# Nanobody variants against the exodeoxyribonuclease VII small subunit

The target is the small subunit of a bacterial exodeoxyribonuclease VII: MKEKESLASKIRKLEKIVDKLGQNPEIEEALELYETGVKTATSIRKYLESAQTKIRVLTADGEKTVEADKLGRKE

The starting nanobody, numbered sequentially along its chain, is: EVQLVESGGGLVQAGDSLRLSCTASGRTAALVYLAWFRQAPGKEREFVSVIDLLGDDTDYADSVRGRFSISADSAKNTVYLQMNSLKPEDTAVYYCAVAKNADDLLTPRESAYAHWGQGTQVTVSS

Backbone model:
């Protein structure tokens, strides 16, 4: 099973959506792009909130994770 | 309105390669994901591969991982499926499908894809 899209990929997606919106697309395409952009931005925010929560748990334990892990298998 | 045209199917021998193409036209600016699905006679349609057209991530079904490769040429609004080391089990009608708003997964679920091509036949003989 493949993991979810990376943060870097989400950011690239949002950047391209913003660029396409700046090219004055037809109204229906603009609305579709906007919807995708909002979903992408929400996904980025949720990712960052999850990472912030993980950092707080590690700080309470006196350690800090070097890299976020799917299920916390690494320190 | 989005239209998808698959091409490149045919009859080949086991071990051969084929490259499928899916060209998108019409209202394509908001397309996010393009996936390949396939359906063998008497079987349910199954996921093969997906590409995120904006974010550049890809995924594959386990049965084709390492043999098939998905890529895109955004200038031509075309996605390719390179199929190497073909087996008789790969015999199917191959469909491309696109989604504008999928969850934040490279999803194998058919219900995420709103627009479908008519399919191209791939037949792999022993």
């Amino acid at each position: 099973m493949k993991e979810k899209e990376s943060l870097a990929s989400k950011i690239r997606k949002l950047e391209k959506i913003v660029d396409k919106l700046g090219q004055n697309p037809e109204i229906e395409e603009a609305l579709e792009l906007y919807e995708t952009g909002v979903k992408t931005a929400t996904s980025i925010r949720k990712y960052l909130e999850s990472a912030q929560t993980k950092i707080r748990v590690l700080t309470a334990d006196g350690e800090k994770t070097v890299e976020a892990d799917k299920l916390g298998r690494k320190e | 309105e989005v239209q998808l045209v698959e091409s490149g199917g045919g009859l080949v021998q086991a071990g051969d390669s084929l490259r499928l193409s899916c060209t998108a036209s019409g209202r394509t600016a908001a397309l996010v994901y393009l996936a390949w699905f396939r359906q063998a006679p008497g079987k349910e349609r199954e996921f093969v591969s997906v590409i995120d057209l904006l974010g550049d991530d890809t995924d594959y079904a386990d049965s084709v991982r390492g043999r098939f490769s998905i890529s895109a040429d955004s200038a031509k609004n075309t996605v390719y499926l390179q199929m190497n080391s073909l087996k008789p089990e790969d015999t199917a009608v191959y469909y491309c499908a696109v989604a504008k708003n999928a969850d934040d997964l490279l999803t194998p679920r058919e219900s995420a894809y709103a627009h479908w091509g008519q399919g191209t036949q791939v037949t792999v003989s022993s």

All structures and outcomes here are computed predictions, and none has been confirmed by experiment.

## Variant 1

The changes are p.Ala30Gly in CDR1, and p.Gly55Thr and p.Thr58Pro in CDR2. Ala30 packs against target Glu32 and Leu33, Gly55's backbone hydrogen-bonds to target Ser9 and Arg12, and Thr58 grazes target Lys2.

The variant is predicted to bind more tightly and becomes the baseline. The pose shifts, and binder Asp57 gains a salt bridge to target Arg12. Thr55 only brushes target Arg12, Lys13 and Lys16, Gly30 keeps little contact, and Pro58 has no stable partner. No single change can be credited.

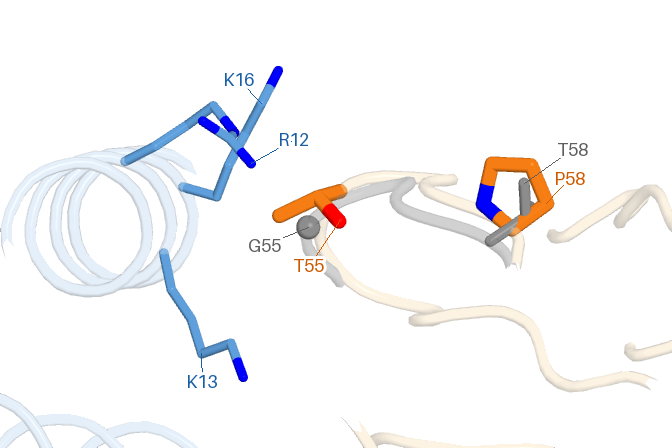
The changes p.Gly55Thr and p.Thr58Pro by target Arg12, Lys13 and Lys16, with the old binder overlaid on the new pose, old side chains gray, new ones orange and target residues blue. Each close-up shows one of several predicted models, with close polar atoms joined by dashes; the text goes by what most predictions agree on, which may be fewer bonds.

## Variant 2

This variant combines p.Tyr33Trp in CDR1 with p.Leu54Trp and p.Asp57Ile in CDR2. Tyr33 hydrogen-bonds to target Lys13, Leu54 rests on target Lys13, Ile17 and Lys20, and Asp57 pairs with target Arg12.

It is expected to be a much weaker binder, and no reliable complex emerges. Two bulky rings may crowd the helix, while isoleucine cannot form the salt bridge.

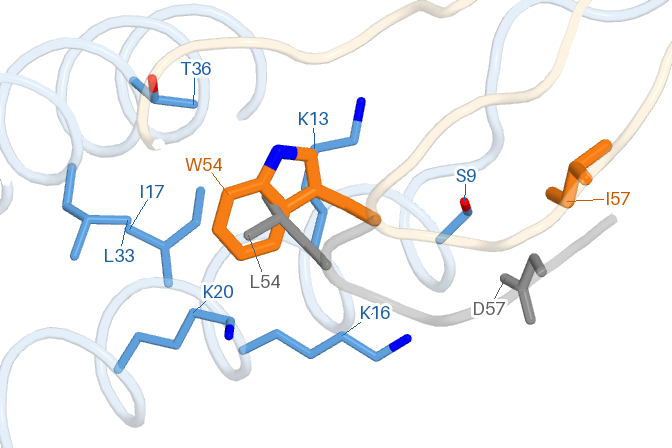
The changes p.Leu54Trp and p.Asp57Ile near target Ser9, Lys13, Ile17 and Lys20.

## Variant 3

The only change is p.Asp104Tyr in CDR3. Asp104 makes a salt bridge to target Lys10, a hydrogen bond to target Ser43 and a backbone hydrogen bond with target Glu5.

The predicted effect is strongly negative, leaving the placement uncertain. In this version of the loop, a neutral ring probably cannot make up for the carboxylate's polar contacts.

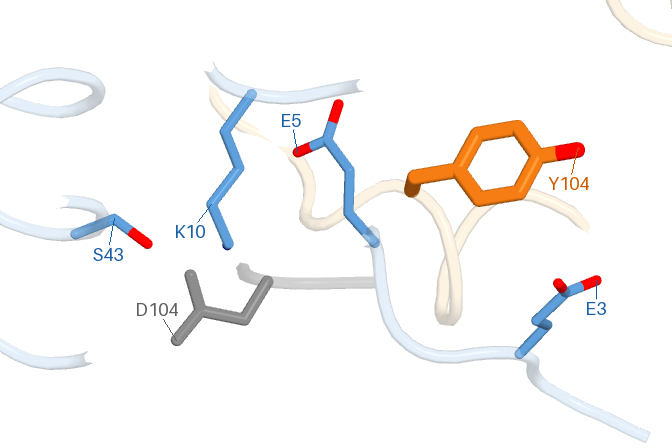
The change p.Asp104Tyr, overlaid on the earlier pose, near target Glu5, Lys10 and Ser43.

## Variant 4

Here p.Thr55Gly restores the original CDR2 residue. Thr55 lightly touches target Arg12, Lys13 and Lys16.

This is predicted to diminish binding greatly, with no dependable pose. Such faint contacts hardly explain the loss. Glycine may make the loop too flexible, which suggests that threonine contributes to the gain in variant 1.

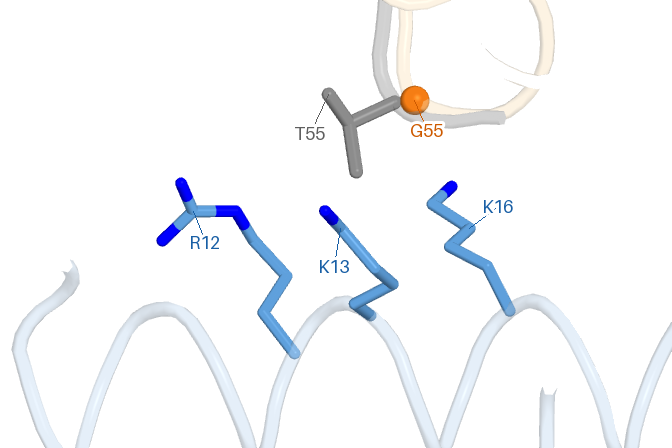
The change p.Thr55Gly, overlaid on the earlier pose, beside target Arg12, Lys13 and Lys16.

## Variant 5

The changes are p.Tyr33Phe, p.Leu54Phe and, in CDR3, p.Pro108Leu. Tyr33 hydrogen-bonds to target Lys13, Leu54 lies against target Lys13, Ile17 and Lys20, and Pro108 skims target Lys2.

The result is a poorer predicted binder. Phe54 reaches further, to target Leu33, and Leu108 meets target Met1. However, Phe33 lacks the hydroxyl that bonds to Lys13, and binder Asp104 loses its hydrogen bonds to target Glu5 and Ser43. The added packing apparently fails to offset these losses.

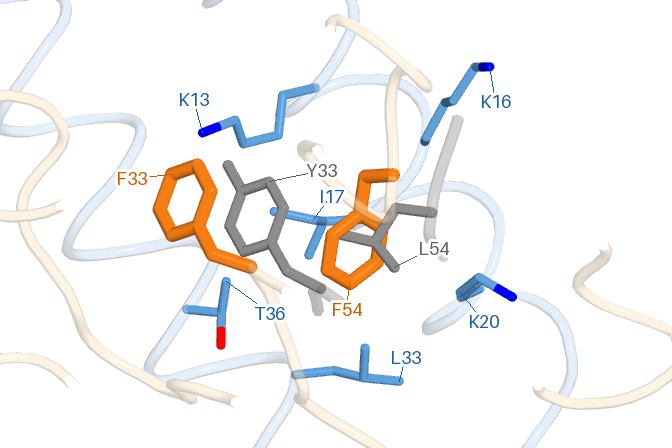
The changes p.Leu54Phe and p.Tyr33Phe near target Lys13, Ile17, Lys20 and Leu33.

## Variant 6

Two CDR3 changes come together, p.Ala102Pro and p.Asp104Tyr. Ala102 has no lasting target contact, while Asp104 engages target Glu5, Lys10 and Ser43.

The pair is predicted to boost binding and is carried forward. In a shifted pose, Pro102 packs against target Thr36 and Lys39. Tyr104 nestles among target Met1, Lys2, Lys4 and Glu5 and hydrogen-bonds to the Lys2 backbone, as binder Asp59 now does too. The same tyrosine fares badly alone in variant 3, so proline probably shapes the loop to accommodate it.

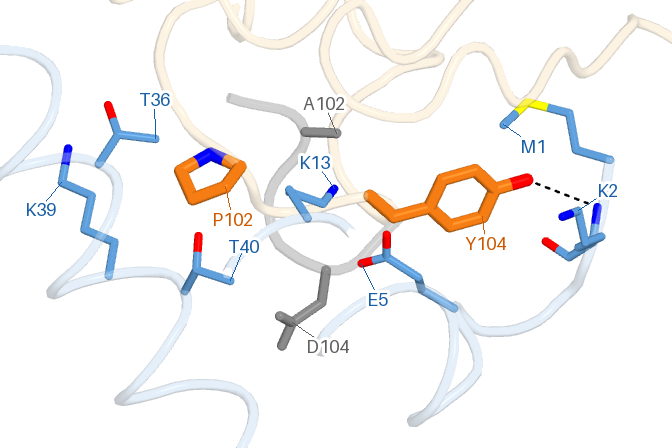
The changes p.Asp104Tyr and p.Ala102Pro with target Met1, Lys2, Glu5, Thr36 and Lys39.

## Variant 7

The change p.Thr55Gly is now made on the new baseline, where Thr55 packs against target Arg12 and Lys13.

The variant is predicted to bind far more weakly and has no well-defined pose. Glycine removes that packing, and the agreement with variant 4 suggests that threonine also steadies CDR2.

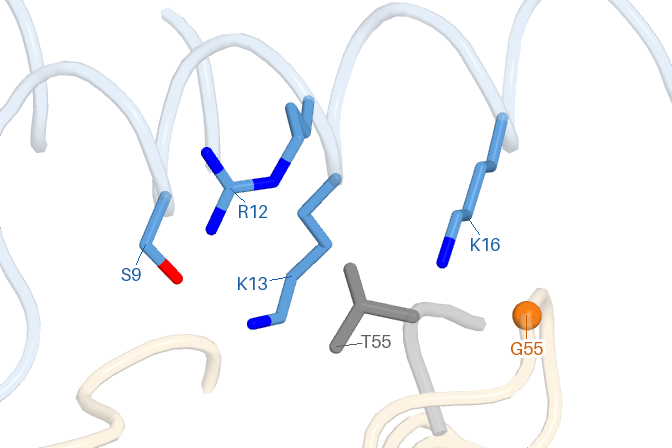
The change p.Thr55Gly beside target Ser9, Arg12, Lys13 and Lys16.

## Variant 8

This variant pairs p.Asp59Asn in CDR2 with p.Lys100Phe in CDR3. Asp59 touches target Met1 and hydrogen-bonds to the target's Lys2 backbone, and Lys100 forms a salt bridge with target Glu32.

It is a far poorer predicted binder, without a trustworthy complex. Phenylalanine cannot pair with glutamate, and asparagine may accept the backbone hydrogen bond less well. Either could be responsible.

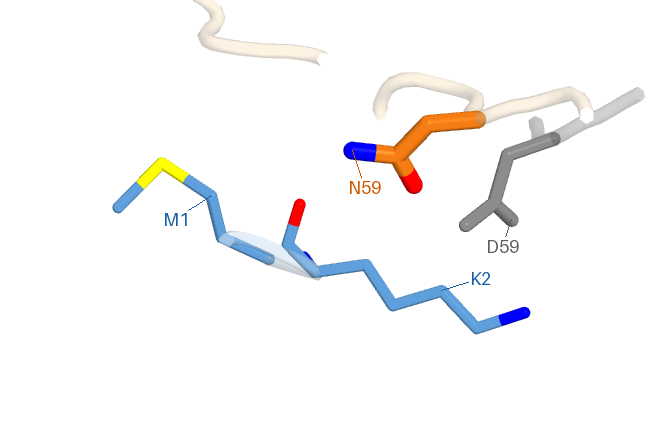
The change p.Asp59Asn next to target Met1 and Lys2.

## Variant 9

The single change is p.Gly30Lys in CDR1. Gly30 hydrogen-bonds through its backbone to target Glu32.

Lysine is predicted to diminish binding sharply, and the nanobody finds no convincing position. A positive charge looks attractive beside a glutamate, but the long side chain probably has no room this close to the helix.

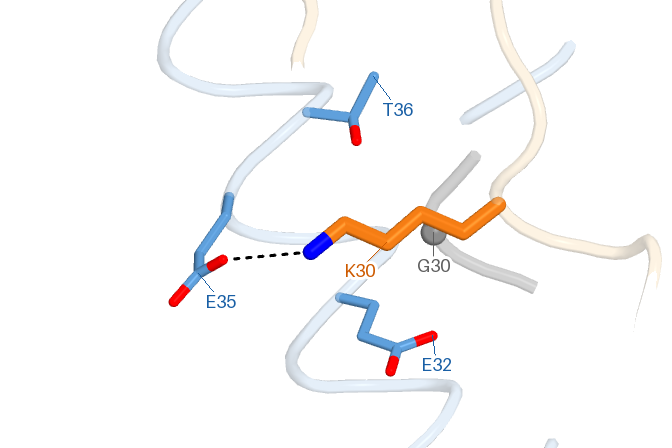
The change p.Gly30Lys near target Glu32, Glu35 and Thr36.

## Variant 10

Both p.Thr55Gly and p.Tyr104Asp restore starting residues. Thr55 leans on target Arg12 and Lys13, and Tyr104 contacts target Met1, Lys2, Lys4 and Glu5.

The variant is expected to be a much weaker binder, and its pose is unresolved. Because p.Thr55Gly alone has that effect, the cost of losing the tyrosine cannot be judged.

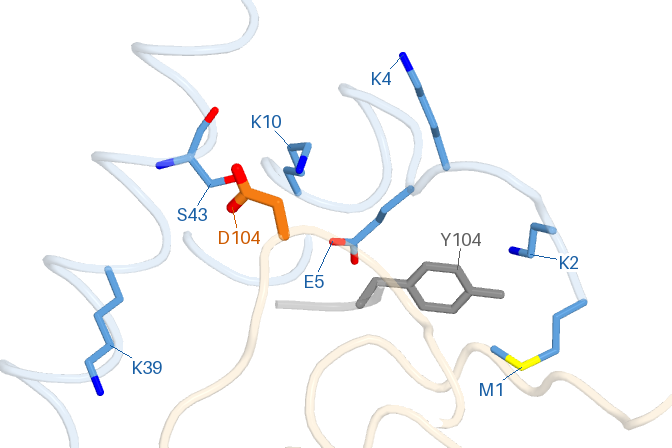
The change p.Tyr104Asp, overlaid on the earlier pose, near target Met1, Lys2, Glu5 and Lys10.

## Variant 11

The changes are p.Asp59Tyr and p.Pro102Leu. Asp59 contacts target Met1 and the Lys2 backbone, while Pro102 sits against target Thr36 and Lys39.

The predicted effect is negative. The pose moves, Tyr59 settles on target Glu3 and Glu5, and Leu102 makes no consistent contact. Binder Tyr104 lets go of target Lys2, and binder Arg27 loses its salt bridge to target Glu32. A new bridge from binder Arg65 to target Glu3 seems insufficient compensation.

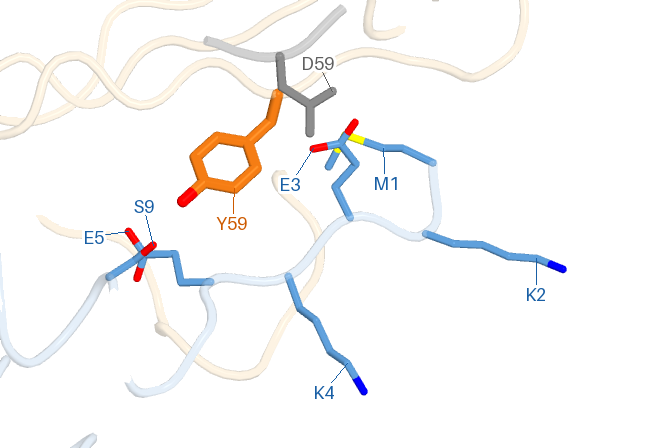
The change p.Asp59Tyr near target Met1, Lys2, Glu3 and Glu5.

## Variant 12

Here p.Gly30Ala restores the starting CDR1 residue. Gly30's contact is a backbone hydrogen bond to target Glu32.

The variant is expected to be a stronger binder and becomes the baseline. Ala30 packs against target Glu32 and Leu33, while the backbones of binder Ala29 and Lys100 gain hydrogen bonds to target Lys20 and Thr36, respectively. A methyl group seems to fill a space too small for lysine. The gain in variant 1 may therefore have come despite its glycine.

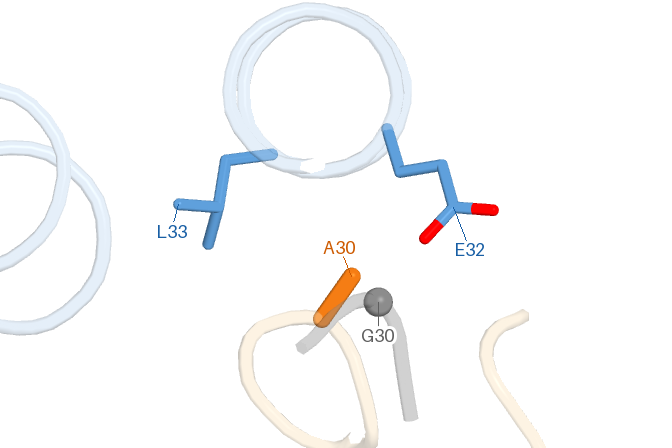
The change p.Gly30Ala beside target Glu32 and Leu33.

## Variant 13

CDR2 receives p.Asp52Lys and p.Leu54Tyr. Asp52 forms a salt bridge with target Lys13, though it lies near the like-charged target Glu5. Leu54 packs along target Lys13, Lys16, Ile17 and Lys20.

The variant is predicted to bind much more weakly, with no credible pose. Lysine could relieve repulsion from Glu5, but it puts a positive charge beside Lys13. The larger tyrosine may add crowding.

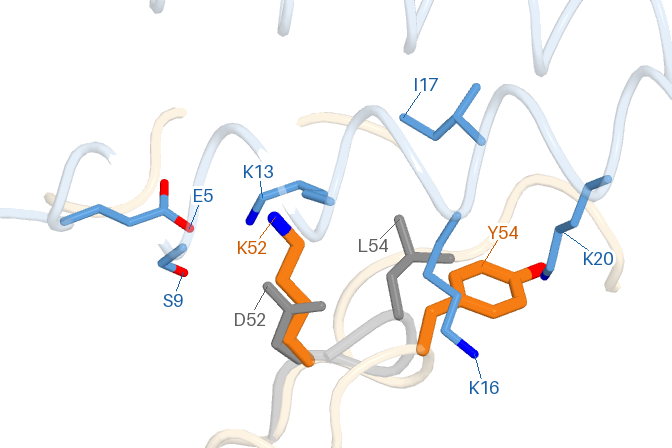
The changes p.Leu54Tyr and p.Asp52Lys, overlaid on the earlier pose, near target Glu5, Lys13, Lys16 and Ile17.

## Variant 14

This variant carries p.Tyr33Trp, p.Leu54Phe and p.Pro102Glu. Tyr33 hydrogen-bonds to target Lys13, Leu54 covers the helix around target Ile17, and Pro102 contacts target Thr36 and Lys39.

Together they are predicted to diminish binding. Phe54 again reaches target Leu33, but Trp33 only grazes target Glu5 and Lys13. Glu102 finds no steady partner, and binder Asn101 takes over Thr36 and Lys39. The two backbone hydrogen bonds gained in variant 12 also disappear, so the losses probably outweigh the extra packing.

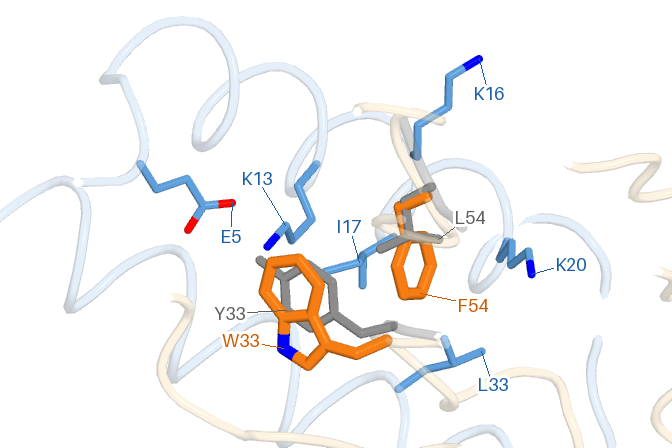
The changes p.Leu54Phe and p.Tyr33Trp near target Glu5, Lys13, Ile17 and Leu33.

## Variant 15

The changes are p.Val32Asp in CDR1, p.Asp57Ser and p.Pro102Thr. Val32 brushes target Lys13 and Thr36, Asp57 pairs with target Arg12, and Pro102 rests on target Thr36 and Lys39.

The predicted effect is strongly negative, and no reliable arrangement emerges. A partly buried new charge, a lost salt bridge and a looser CDR3 are all plausible causes.

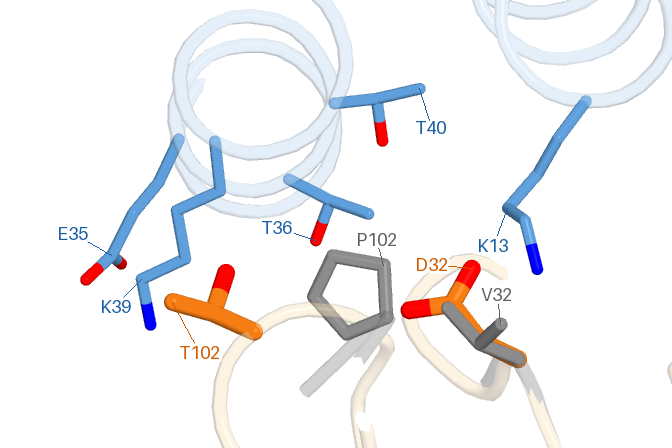
The changes p.Pro102Thr and p.Val32Asp, overlaid on the earlier pose, near target Lys13, Thr36 and Lys39.

## Variant 16

In CDR1, p.Arg27Glu and p.Ala29Asp accompany the CDR2 change p.Asp59Leu. Arg27 forms salt bridges with target Glu28 and Glu32. Ala29 packs against target Glu29 and bonds through its backbone to target Lys20, and Asp59 contacts target Met1 and Lys2.

This is a much poorer predicted binder, and its placement is uncertain. Two new carboxylates facing an acidic patch probably cause repulsion, and leucine's side chain cannot hydrogen-bond to the Lys2 backbone.

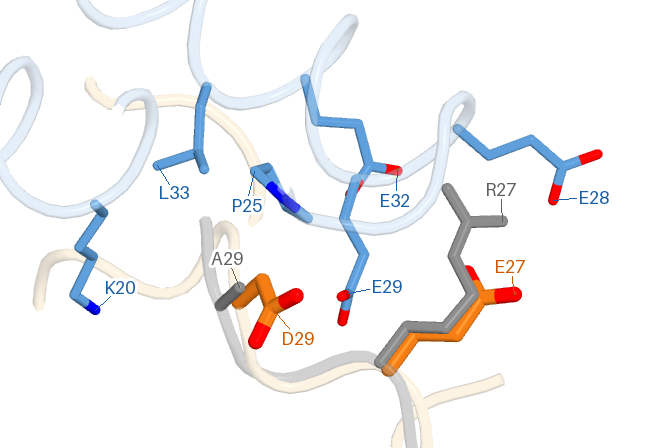
The changes p.Ala29Asp and p.Arg27Glu, overlaid on the earlier pose, near target Lys20, Glu28, Glu29 and Glu32.

## Variant 17

The changes are p.Ala29Ser and p.Pro102Ile. Ala29 contacts target Lys20 and Glu29, and Pro102 packs against target Thr36 and Lys39.

The variant is predicted to bind far more weakly. Ser29 keeps alanine's contacts and adds a hydrogen bond to Glu29, but Ile102 has no stable contact. Hydrogen bonds from binder Lys100 to target Thr36 and from binder Tyr104 to target Lys2 vanish, as does binder Ala30's packing on target Leu33. Losing proline is the likelier cause, though it is not isolated.

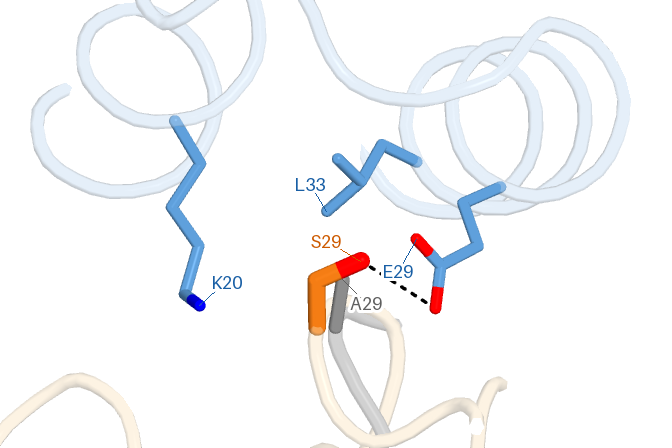
The change p.Ala29Ser near target Lys20, Glu29 and Leu33.

## The final design

Variant 12 is the best overall, and its sequence is: EVQLVESGGGLVQAGDSLRLSCTASGRTAALVYLAWFRQAPGKEREFVSVIDLLTDDPDYADSVRGRFSISADSAKNTVYLQMNSLKPEDTAVYYCAVAKNPDYLLTPRESAYAHWGQGTQVTVSS

It differs from the start by p.Gly55Thr, p.Thr58Pro, p.Ala102Pro and p.Asp104Tyr. It is expected to be a much stronger binder, and its interface is predicted with confidence.

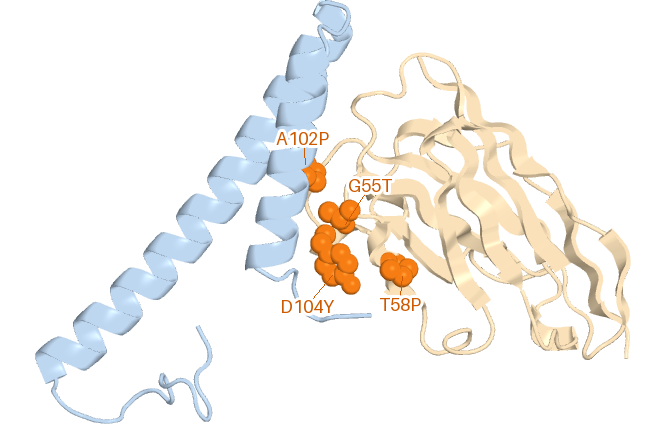
The final complex, with the target pale blue, the binder pale orange and the side chains that differ from the start as orange spheres.

## What this target wants from a binder

The predictions favor matching charges to two helical patches. Binder Arg27 and Lys100 face the acidic patch of target Glu28 and Glu32, while binder Asp52 and Asp57 pair with target Lys13 and Arg12. Binder Tyr33 adds a hydrogen bond to Lys13, and Leu54 packs around target Ile17. Evidence for these positions comes only from combined changes.

Single changes give firmer guidance, favoring threonine over glycine at binder position 55, and alanine over glycine or lysine at position 30. In CDR3, the predictions favor Pro102 against target Thr36 and Lys39, together with Tyr104, which joins binder Asp59 in holding the target's N-terminal loop.

They argue against removing or reversing the paired charges, placing aromatic rings at position 54, losing the hydroxyl of Tyr33, replacing Pro102, or introducing Tyr104 without that proline.